# Side-chain substitutions in a minibinder against a VOC family protein

The target was a VOC family protein from a Dehalococcoidia bacterium.

Target sequence: MPHHTEFYPMPMFPTLSVLDIGVSASWYTEQVGFSRVFAIPGTGGEVALEHLSWNKYADLLLVPETSAPYPVQAKGKGISLSFLAQTETIDDMAARLEANGVEIAEGPVNRPWNTRDIVIIDPDGFRLIFFEPIDISRTFEDVIEQSSGQR

Starting design, a 64-residue minibinder: SLTQKRIEYLKENAKSEKLFDYDIGYGYPDIERIYKFIKREFPELTNEEIADLIVKFLPAAQSQ

Predicted starting complex, target first:
Amino acid sequence: MPHHTEFYPMPMFPTLSVLDIGVSASWYTEQVGFSRVFAIPGTGGEVALEHLSWNKYADLLLVPETSAPYPVQAKGKGISLSFLAQTETIDDMAARLEANGVEIAEGPVNRPWNTRDIVIIDPDGFRLIFFEPIDISRTFEDVIEQSSGQR
Amino acid sequence: SLTQKRIEYLKENAKSEKLFDYDIGYGYPDIERIYKFIKREFPELTNEEIADLIVKFLPAAQSQ
């Protein structure tokens, strides 16, 4: 049996090709609330790659569209990226986004699969969903039980 | 290919150079450390070429 390294790559790391990486990185970080982890400067001061994080393991890479292996007109069609809202409620997030000039394309709305969601569209047309579990029971004990559950 | 040889070199050095963080079982890439290592070891590469190598390296970085 070969001796494996203890190294396993991150299971998911979406790469988005964007028209203007400076505009997109600012939108994601300043308007939406992603963290800027690292940027590789490019020739002439443009950014060659931007690493953004919503939370550890919920990360994005942004690259210039000229680096994309796909035709531009097929970009992101039929794909949505969903992110768990961990530091604020969906209603608070929606209010913050609107105050920052980000249009809410859909929601806040309760879904049949027991989440409350909003949908926003990034500068290139990529669809982002932010969600939280619905608390459909309002008893103090139900809230405590839900909050203390670990999976 | 030269890209594939560079990817294999990165994989061989990933542990010793701490290119990934393993505190919850999966390697979380330290993009800054990976960038600095590539720039040091392959000084001929432009930053655009380094970015392209990183994008190709991340999915290829698996156990041997």

The site combined loops and strands. One target loop ran from Glu6 to Phe13, rich in aromatics and prolines, and another carried Lys56 and Tyr57. The strands presented hydrophobic residues such as Phe38, Ile40 and Leu49, along with polar Thr43, His51 and Asp59. The starting binder met the target's loops mainly with its own loop, residues 20 to 29, and covered the strands with helices 2 and 3.

All structures and binding effects described here were predicted by computer, not measured. Each round was compared with the parent sequence, meaning the best design up to that point.

## Round 1: Ile24Gly + Gly27Pro + Gln62Phe

In the binder's loop, Ile24 rested on target Tyr57, and Gly27 made backbone hydrogen bonds with target Tyr8 and Met10. Gln62, on helix 3, lay against target Pro9. The triple variant scored about level with the parent sequence, which was kept.

Gly24 lost the Tyr57 contact. Pro27 met target Phe7 and Pro9 and kept the bond to Met10, but not the one to Tyr8, as fits a residue with no backbone NH. Phe62 reached target residues 6 to 8. Gains and losses may have cancelled.

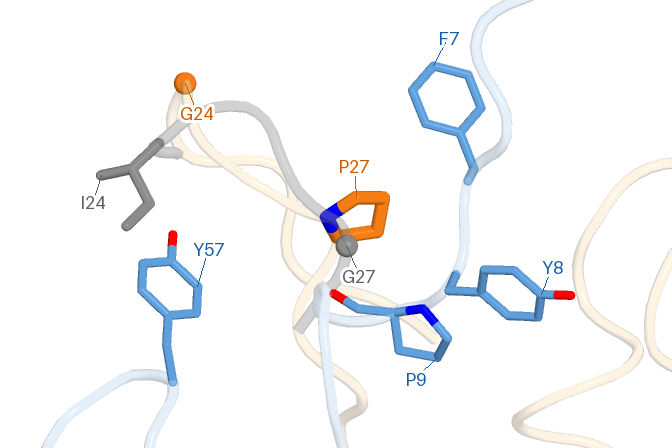
Gly27Pro and Ile24Gly near target Phe7, Tyr8, Pro9 and Tyr57, with old side chains in gray, new ones in orange and target residues in blue. Dashes in these pictures mark polar contacts in a single prediction; the description keeps to bonds found in a majority of the models.

## Round 2: Gln62Phe

This substitution alone replaced the binder glutamine lying on target Pro9. The variant scored much like the parent and was not adopted. Phe62 rested on the same proline, while binder Phe20 lost target Phe7 and small contacts formed elsewhere. In this pose, an aromatic ring apparently offered little over glutamine.

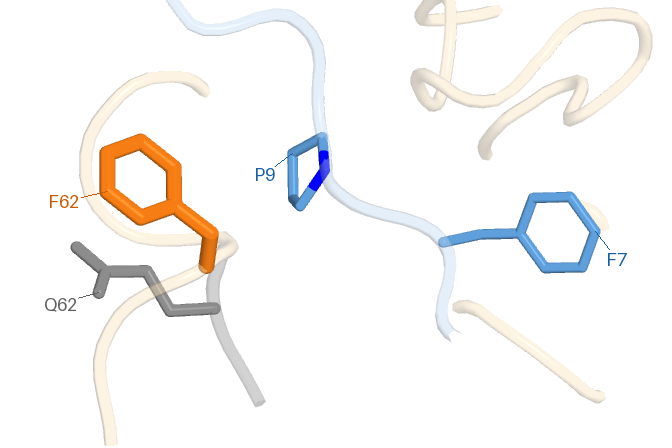
Gln62Phe with target Phe7 and Pro9.

## Round 3: Ile54Glu

Binder Ile54, on helix 3, only grazed target Ile40. With glutamate there, the design scored far below the parent sequence, and no reliable pose emerged. A charge beside a hydrophobic patch is costly to strip of water, and the isoleucine may also have supported the binder's own core.

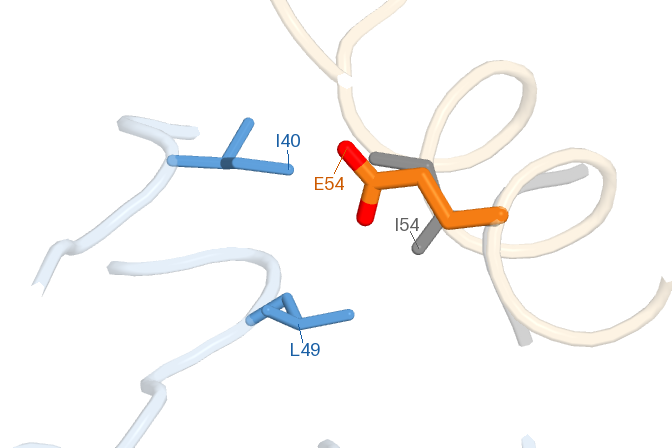
Ile54Glu, laid onto the parent's pose, with target Ile40 and Leu49.

## Round 4: Tyr26Glu + Glu32Asp + Tyr35His

Binder Tyr26 lay against target Tyr8 and Pro11 and made a backbone hydrogen bond to Tyr57. On helix 2, Glu32 touched target Phe38, and Tyr35 covered Phe38 and Ile40. This combination scored below the parent.

Glu26 hardly reached its former partners, Asp32 stayed on Phe38, and His35 kept only Ile40. Removing two large rings from hydrophobic surfaces probably caused the drop, though their separate contributions were unknown.

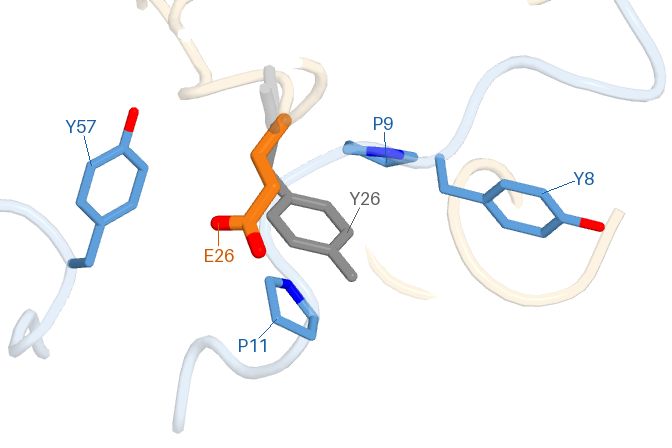
Tyr26Glu with target Tyr8, Pro9, Pro11 and Tyr57.

## Round 5: Phe20Leu + Asp23Glu + Ala51Phe

In the binder's loop, Phe20 touched target Phe7, and Asp23 formed a salt bridge with target Lys56. Ala51, on helix 3, sat against target Ala48 and Leu49. The variant scored far below the parent sequence and could not be placed with confidence. A phenyl ring crowding a space suited to a methyl group was a plausible cause, but either loop substitution could have contributed.

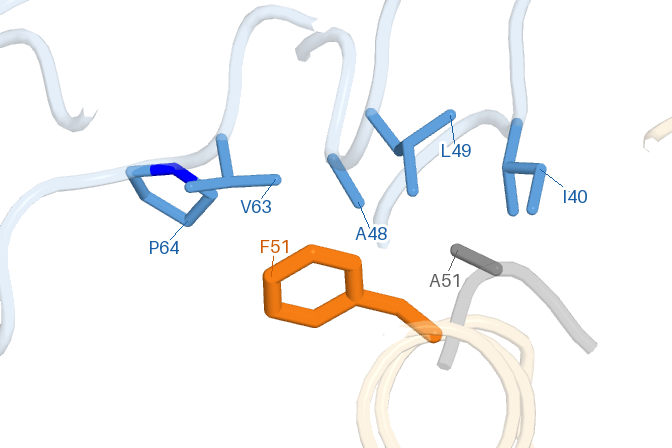
Ala51Phe with target Ile40, Ala48, Leu49, Val63 and Pro64.

## Round 6: Asp23Lys + Gly25Ser + Tyr28Trp

Binder Asp23 paired with target Lys56, and Gly25 just brushed target Tyr8. Binder Tyr28 lay among target Met10, His51, Lys56, Tyr57 and Asp59, hydrogen bonding to His51 and Asp59. Together the substitutions scored below the parent, leaving the pose uncertain.

Each had a possible cost. Lysine would face a like charge, serine would restrict a flexible backbone, and tryptophan would add bulk while removing the hydroxyl.

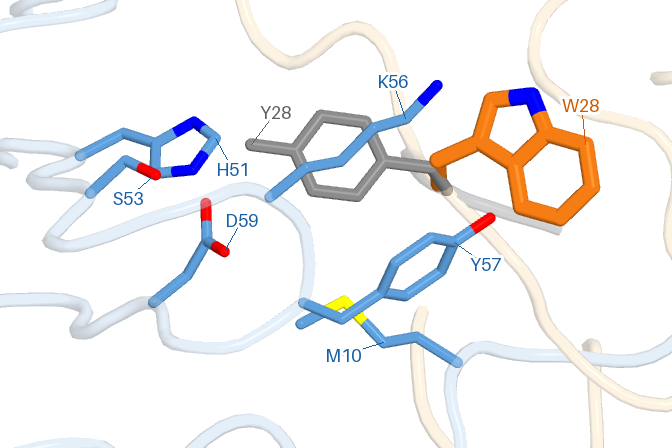
Tyr28Trp, laid onto the parent's pose, with target Met10, His51, Ser53, Lys56, Tyr57 and Asp59.

## Round 7: Phe20Tyr + Glu32Ser + Gln62Asp

Binder Phe20, Glu32 and Gln62 touched target Phe7, Phe38 and Pro9, respectively. The variant scored roughly even with the parent sequence, so nothing was carried forward. Tyr20 moved to Pro9, while Ser32 and Asp62 kept their predecessors' partners. Positions 32 and 62 seemed to accept small polar side chains in this pose.

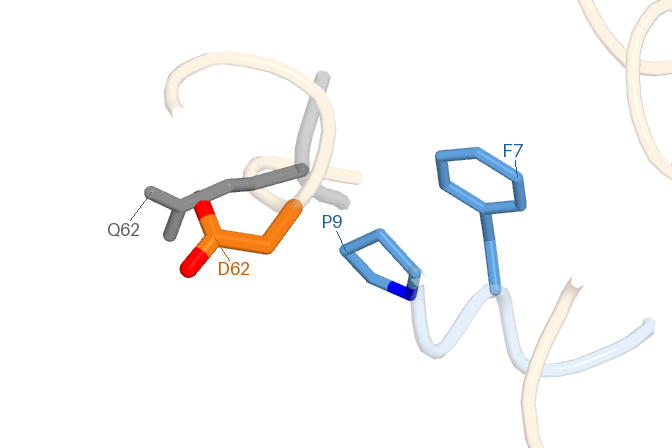
Gln62Asp with target Phe7 and Pro9.

## Round 8: Lys15Glu + Gly27Pro + Ala61Val

Lys15, on binder helix 1, had no lasting target contact. Gly27 made its backbone bonds to target Tyr8 and Met10, and Ala61, on helix 3, grazed target Phe7 and Pro9. This design scored far above the parent and became the new parent sequence.

The pose shifted. Pro27 nestled against target Tyr8, Pro9 and Met10, Val61 reached Phe7, and Glu15 stayed clear of the target. Binder Asp21 gained packing and a hydrogen bond with target Tyr57, while binder Tyr28 traded target Met10 and Lys56 for Pro11.

Proline may have stiffened the loop, and valine added hydrophobic surface. No single substitution could be credited, however, and Pro27 had brought no net gain with different partners in round 1.

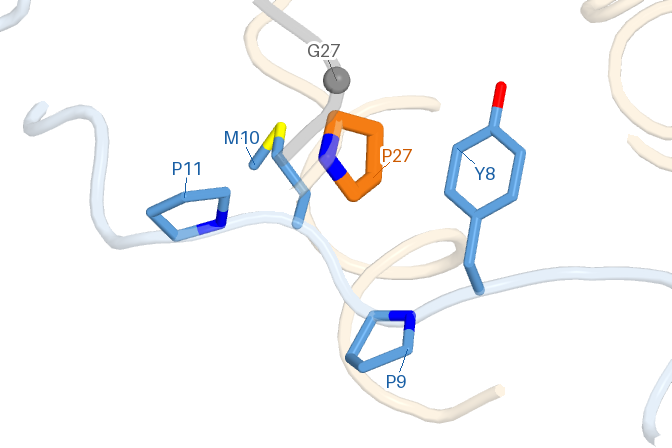
Gly27Pro with target Tyr8, Pro9, Met10 and Pro11.

## Round 9: Gln62Phe

In the shifted pose, binder Gln62 lay against target Met10 and hydrogen bonded to its backbone. Phenylalanine scored below this parent. Phe62 found no stable partner, and binder Val61 lost target Phe7. The substitution had been neutral in round 2, so the likely difference was that glutamine now made a bond that a phenyl ring could not replace.

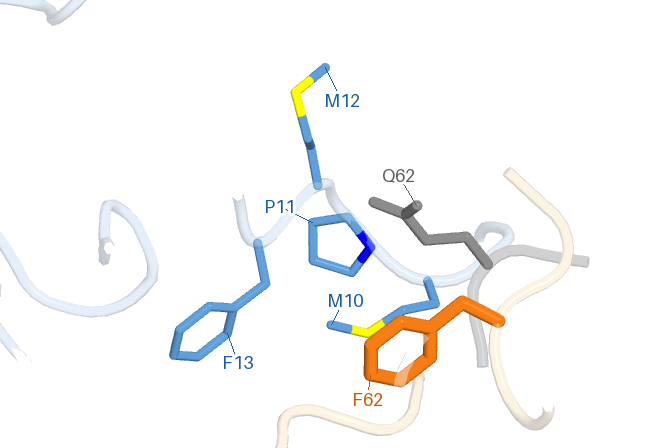
Gln62Phe with target Met10, Pro11, Met12 and Phe13.

## Round 10: Phe57Tyr

Phe57, on binder helix 3, made no persistent contact with the target. Adding a hydroxyl to it gave a design that scored far below the parent sequence.

The new tyrosine also stayed off the target, but the binder's loop rearranged. Asp21 lost target Tyr57 and Tyr28 lost target Pro11, while Tyr26 and Pro27 formed backbone bonds like those of the starting design. The hydroxyl may have disturbed internal packing that supported the shifted pose.

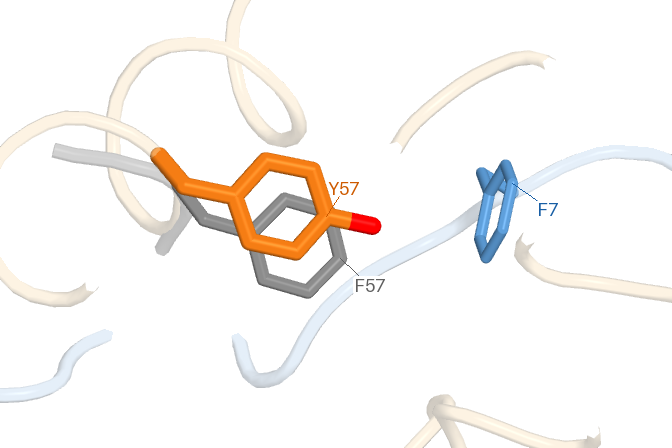
Phe57Tyr with target Phe7.

## Round 11: Gly25Asp

Binder Gly25 sat in the loop without a regular target partner. The aspartate variant scored far below the parent. Asp25 only skimmed target Tyr57, and again binder Asp21 lost Tyr57 and binder Tyr28 lost Pro11. Glycine permits backbone angles that other residues resist, and the loop may have needed that freedom, which would also fit the serine variant in round 6.

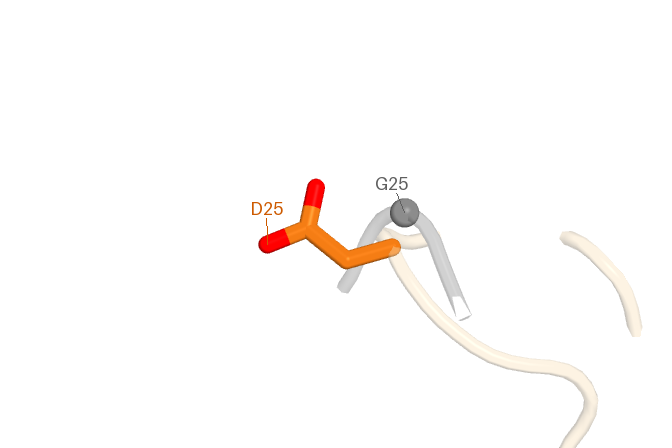
Gly25Asp, with no target residue close enough to be drawn.

## Round 12: Ala14Phe + Phe20Trp + Glu32Val

Binder Ala14, on helix 1, and Phe20 lightly touched target Phe7 and Met10, respectively, while Glu32 rested on target Phe38. The set scored far below the parent sequence and yielded no dependable pose. Position 32 had tolerated serine, so crowding by the two larger rings was a reasonable suspicion, although valine's weak preference for helices could also have mattered.

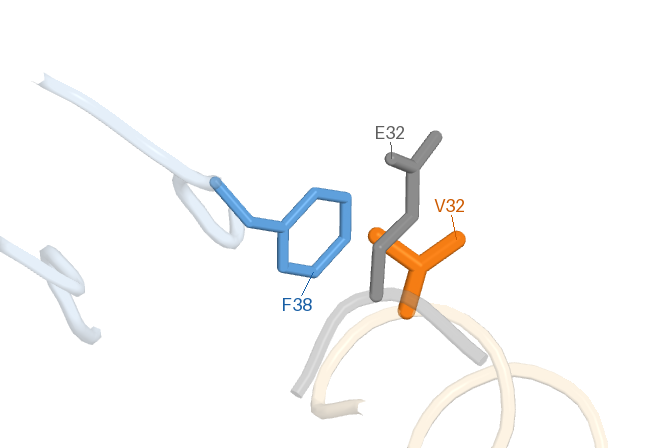
Glu32Val with target Phe38.

## Round 13: Lys11Ser

Lys11, on binder helix 1, leaned on target Phe7. Serine scored about the same, and the parent was retained. Ser11 no longer reached the target, and binder Val61 also lost Phe7, suggesting that contacts with this ring contributed little.

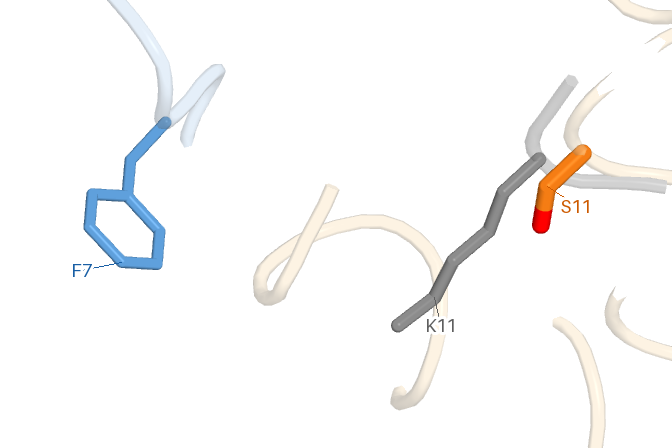
Lys11Ser with target Phe7.

## Round 14: Tyr22Ile

In the current pose, Tyr22 in the binder's loop had no consistent target contact. Replacing it with isoleucine produced a variant that scored far below the parent sequence. Ile22 actually gained a contact with target Tyr8, so the contacts did not explain the result. Tyrosine may have helped shape the loop from within.

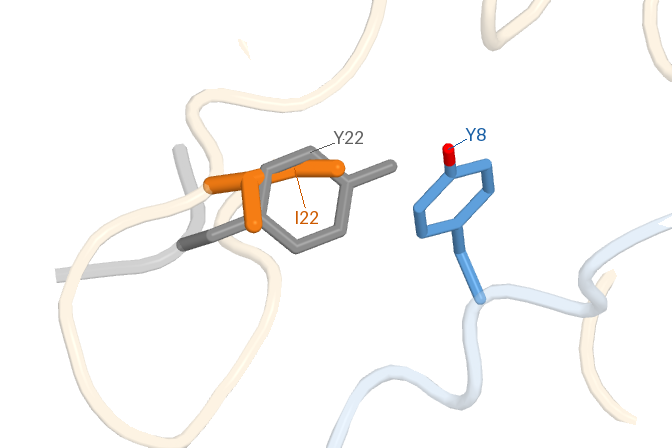
Tyr22Ile with target Tyr8.

## Round 15: Glu48Leu

Binder Glu48, on helix 3, lay against target Gly42 and hydrogen bonded to both the backbone and side chain of Thr43. The leucine variant scored on a par with the parent and was set aside.

Leu48 gave up those bonds and settled on target Ala48, and some loop contacts changed as well. Exposed hydrogen bonds compete with water, so hydrophobic packing may have been a fair exchange.

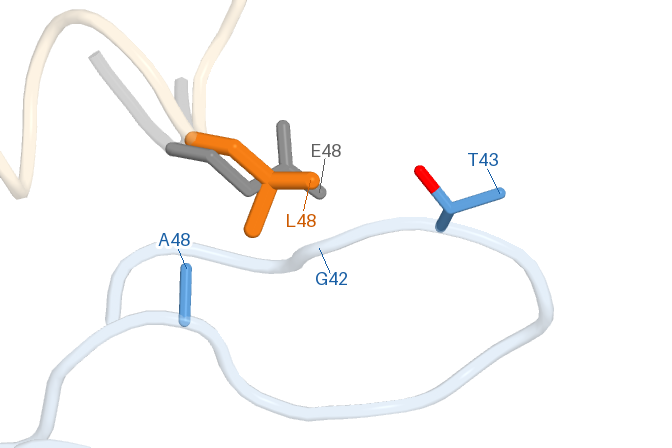
Glu48Leu with target Gly42, Thr43 and Ala48.

## Round 16: Pro59Ser

Pro59 lay in binder helix 3 with no sustained target contact. The serine variant scored above the parent sequence and replaced it.

Ser59 did not engage the target either, and binder Asp21 lost its packing on target Tyr57 while keeping the hydrogen bond. The benefit was presumably indirect. Serine restores a backbone NH and may have relaxed the helix carrying Leu58, Val61 and Gln62.

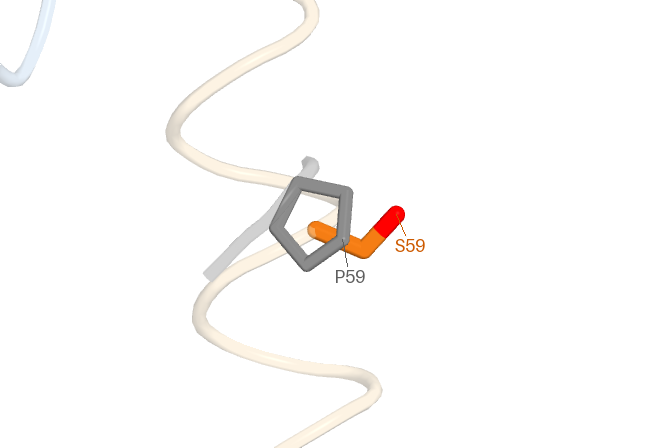
Pro59Ser, with no target residue close enough to be drawn.

## The resulting design

The best design carried Lys15Glu + Gly27Pro + Pro59Ser + Ala61Val. It scored far above the starting design, and its interface was predicted with confidence.

Final sequence: SLTQKRIEYLKENAESEKLFDYDIGYPYPDIERIYKFIKREFPELTNEEIADLIVKFLSAVQSQ

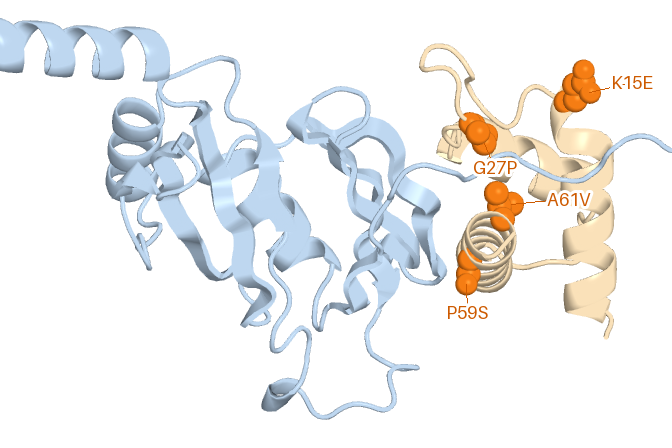
The whole final complex, with the target in pale blue, the binder in pale orange and side chains that differ from the start as orange spheres.

## What the predictions favor for this target

Against the target's loops, the predictions favored a ring-rich binder loop. Tyr26 and Pro27 covered target residues 8 to 11, and Pro29 met Met10 and Phe13. Tyr28 supplied both a ring for packing and a hydrogen bond to target Asp59, while Asp21 bonded to target Tyr57. On helix 3, Leu58, Val61 and Gln62 gathered around target Met10, with glutamine preferred to phenylalanine at 62.

On the strands, the modelled interface relied largely on hydrophobic side chains: binder Ile31 by target His51 and Leu61, Tyr35 over Phe38 and Ile40, small Ala51 against Ala48 and Leu49, and Val55 on Thr15. Binder Asn47 added a hydrogen bond to the backbone of target Pro41. Binder positions 11, 32 and 48 appeared more forgiving.

Residues with little target contact mattered too. The predictions favored keeping binder Tyr22, Gly25, Ile54 and Phe57, and preferred serine to proline at 59. They argued against a negative charge at 25 or 54 and, less certainly because those substitutions came in groups, against larger rings at 14, 20, 28 and 51 or the loss of tyrosine at 26 and 35.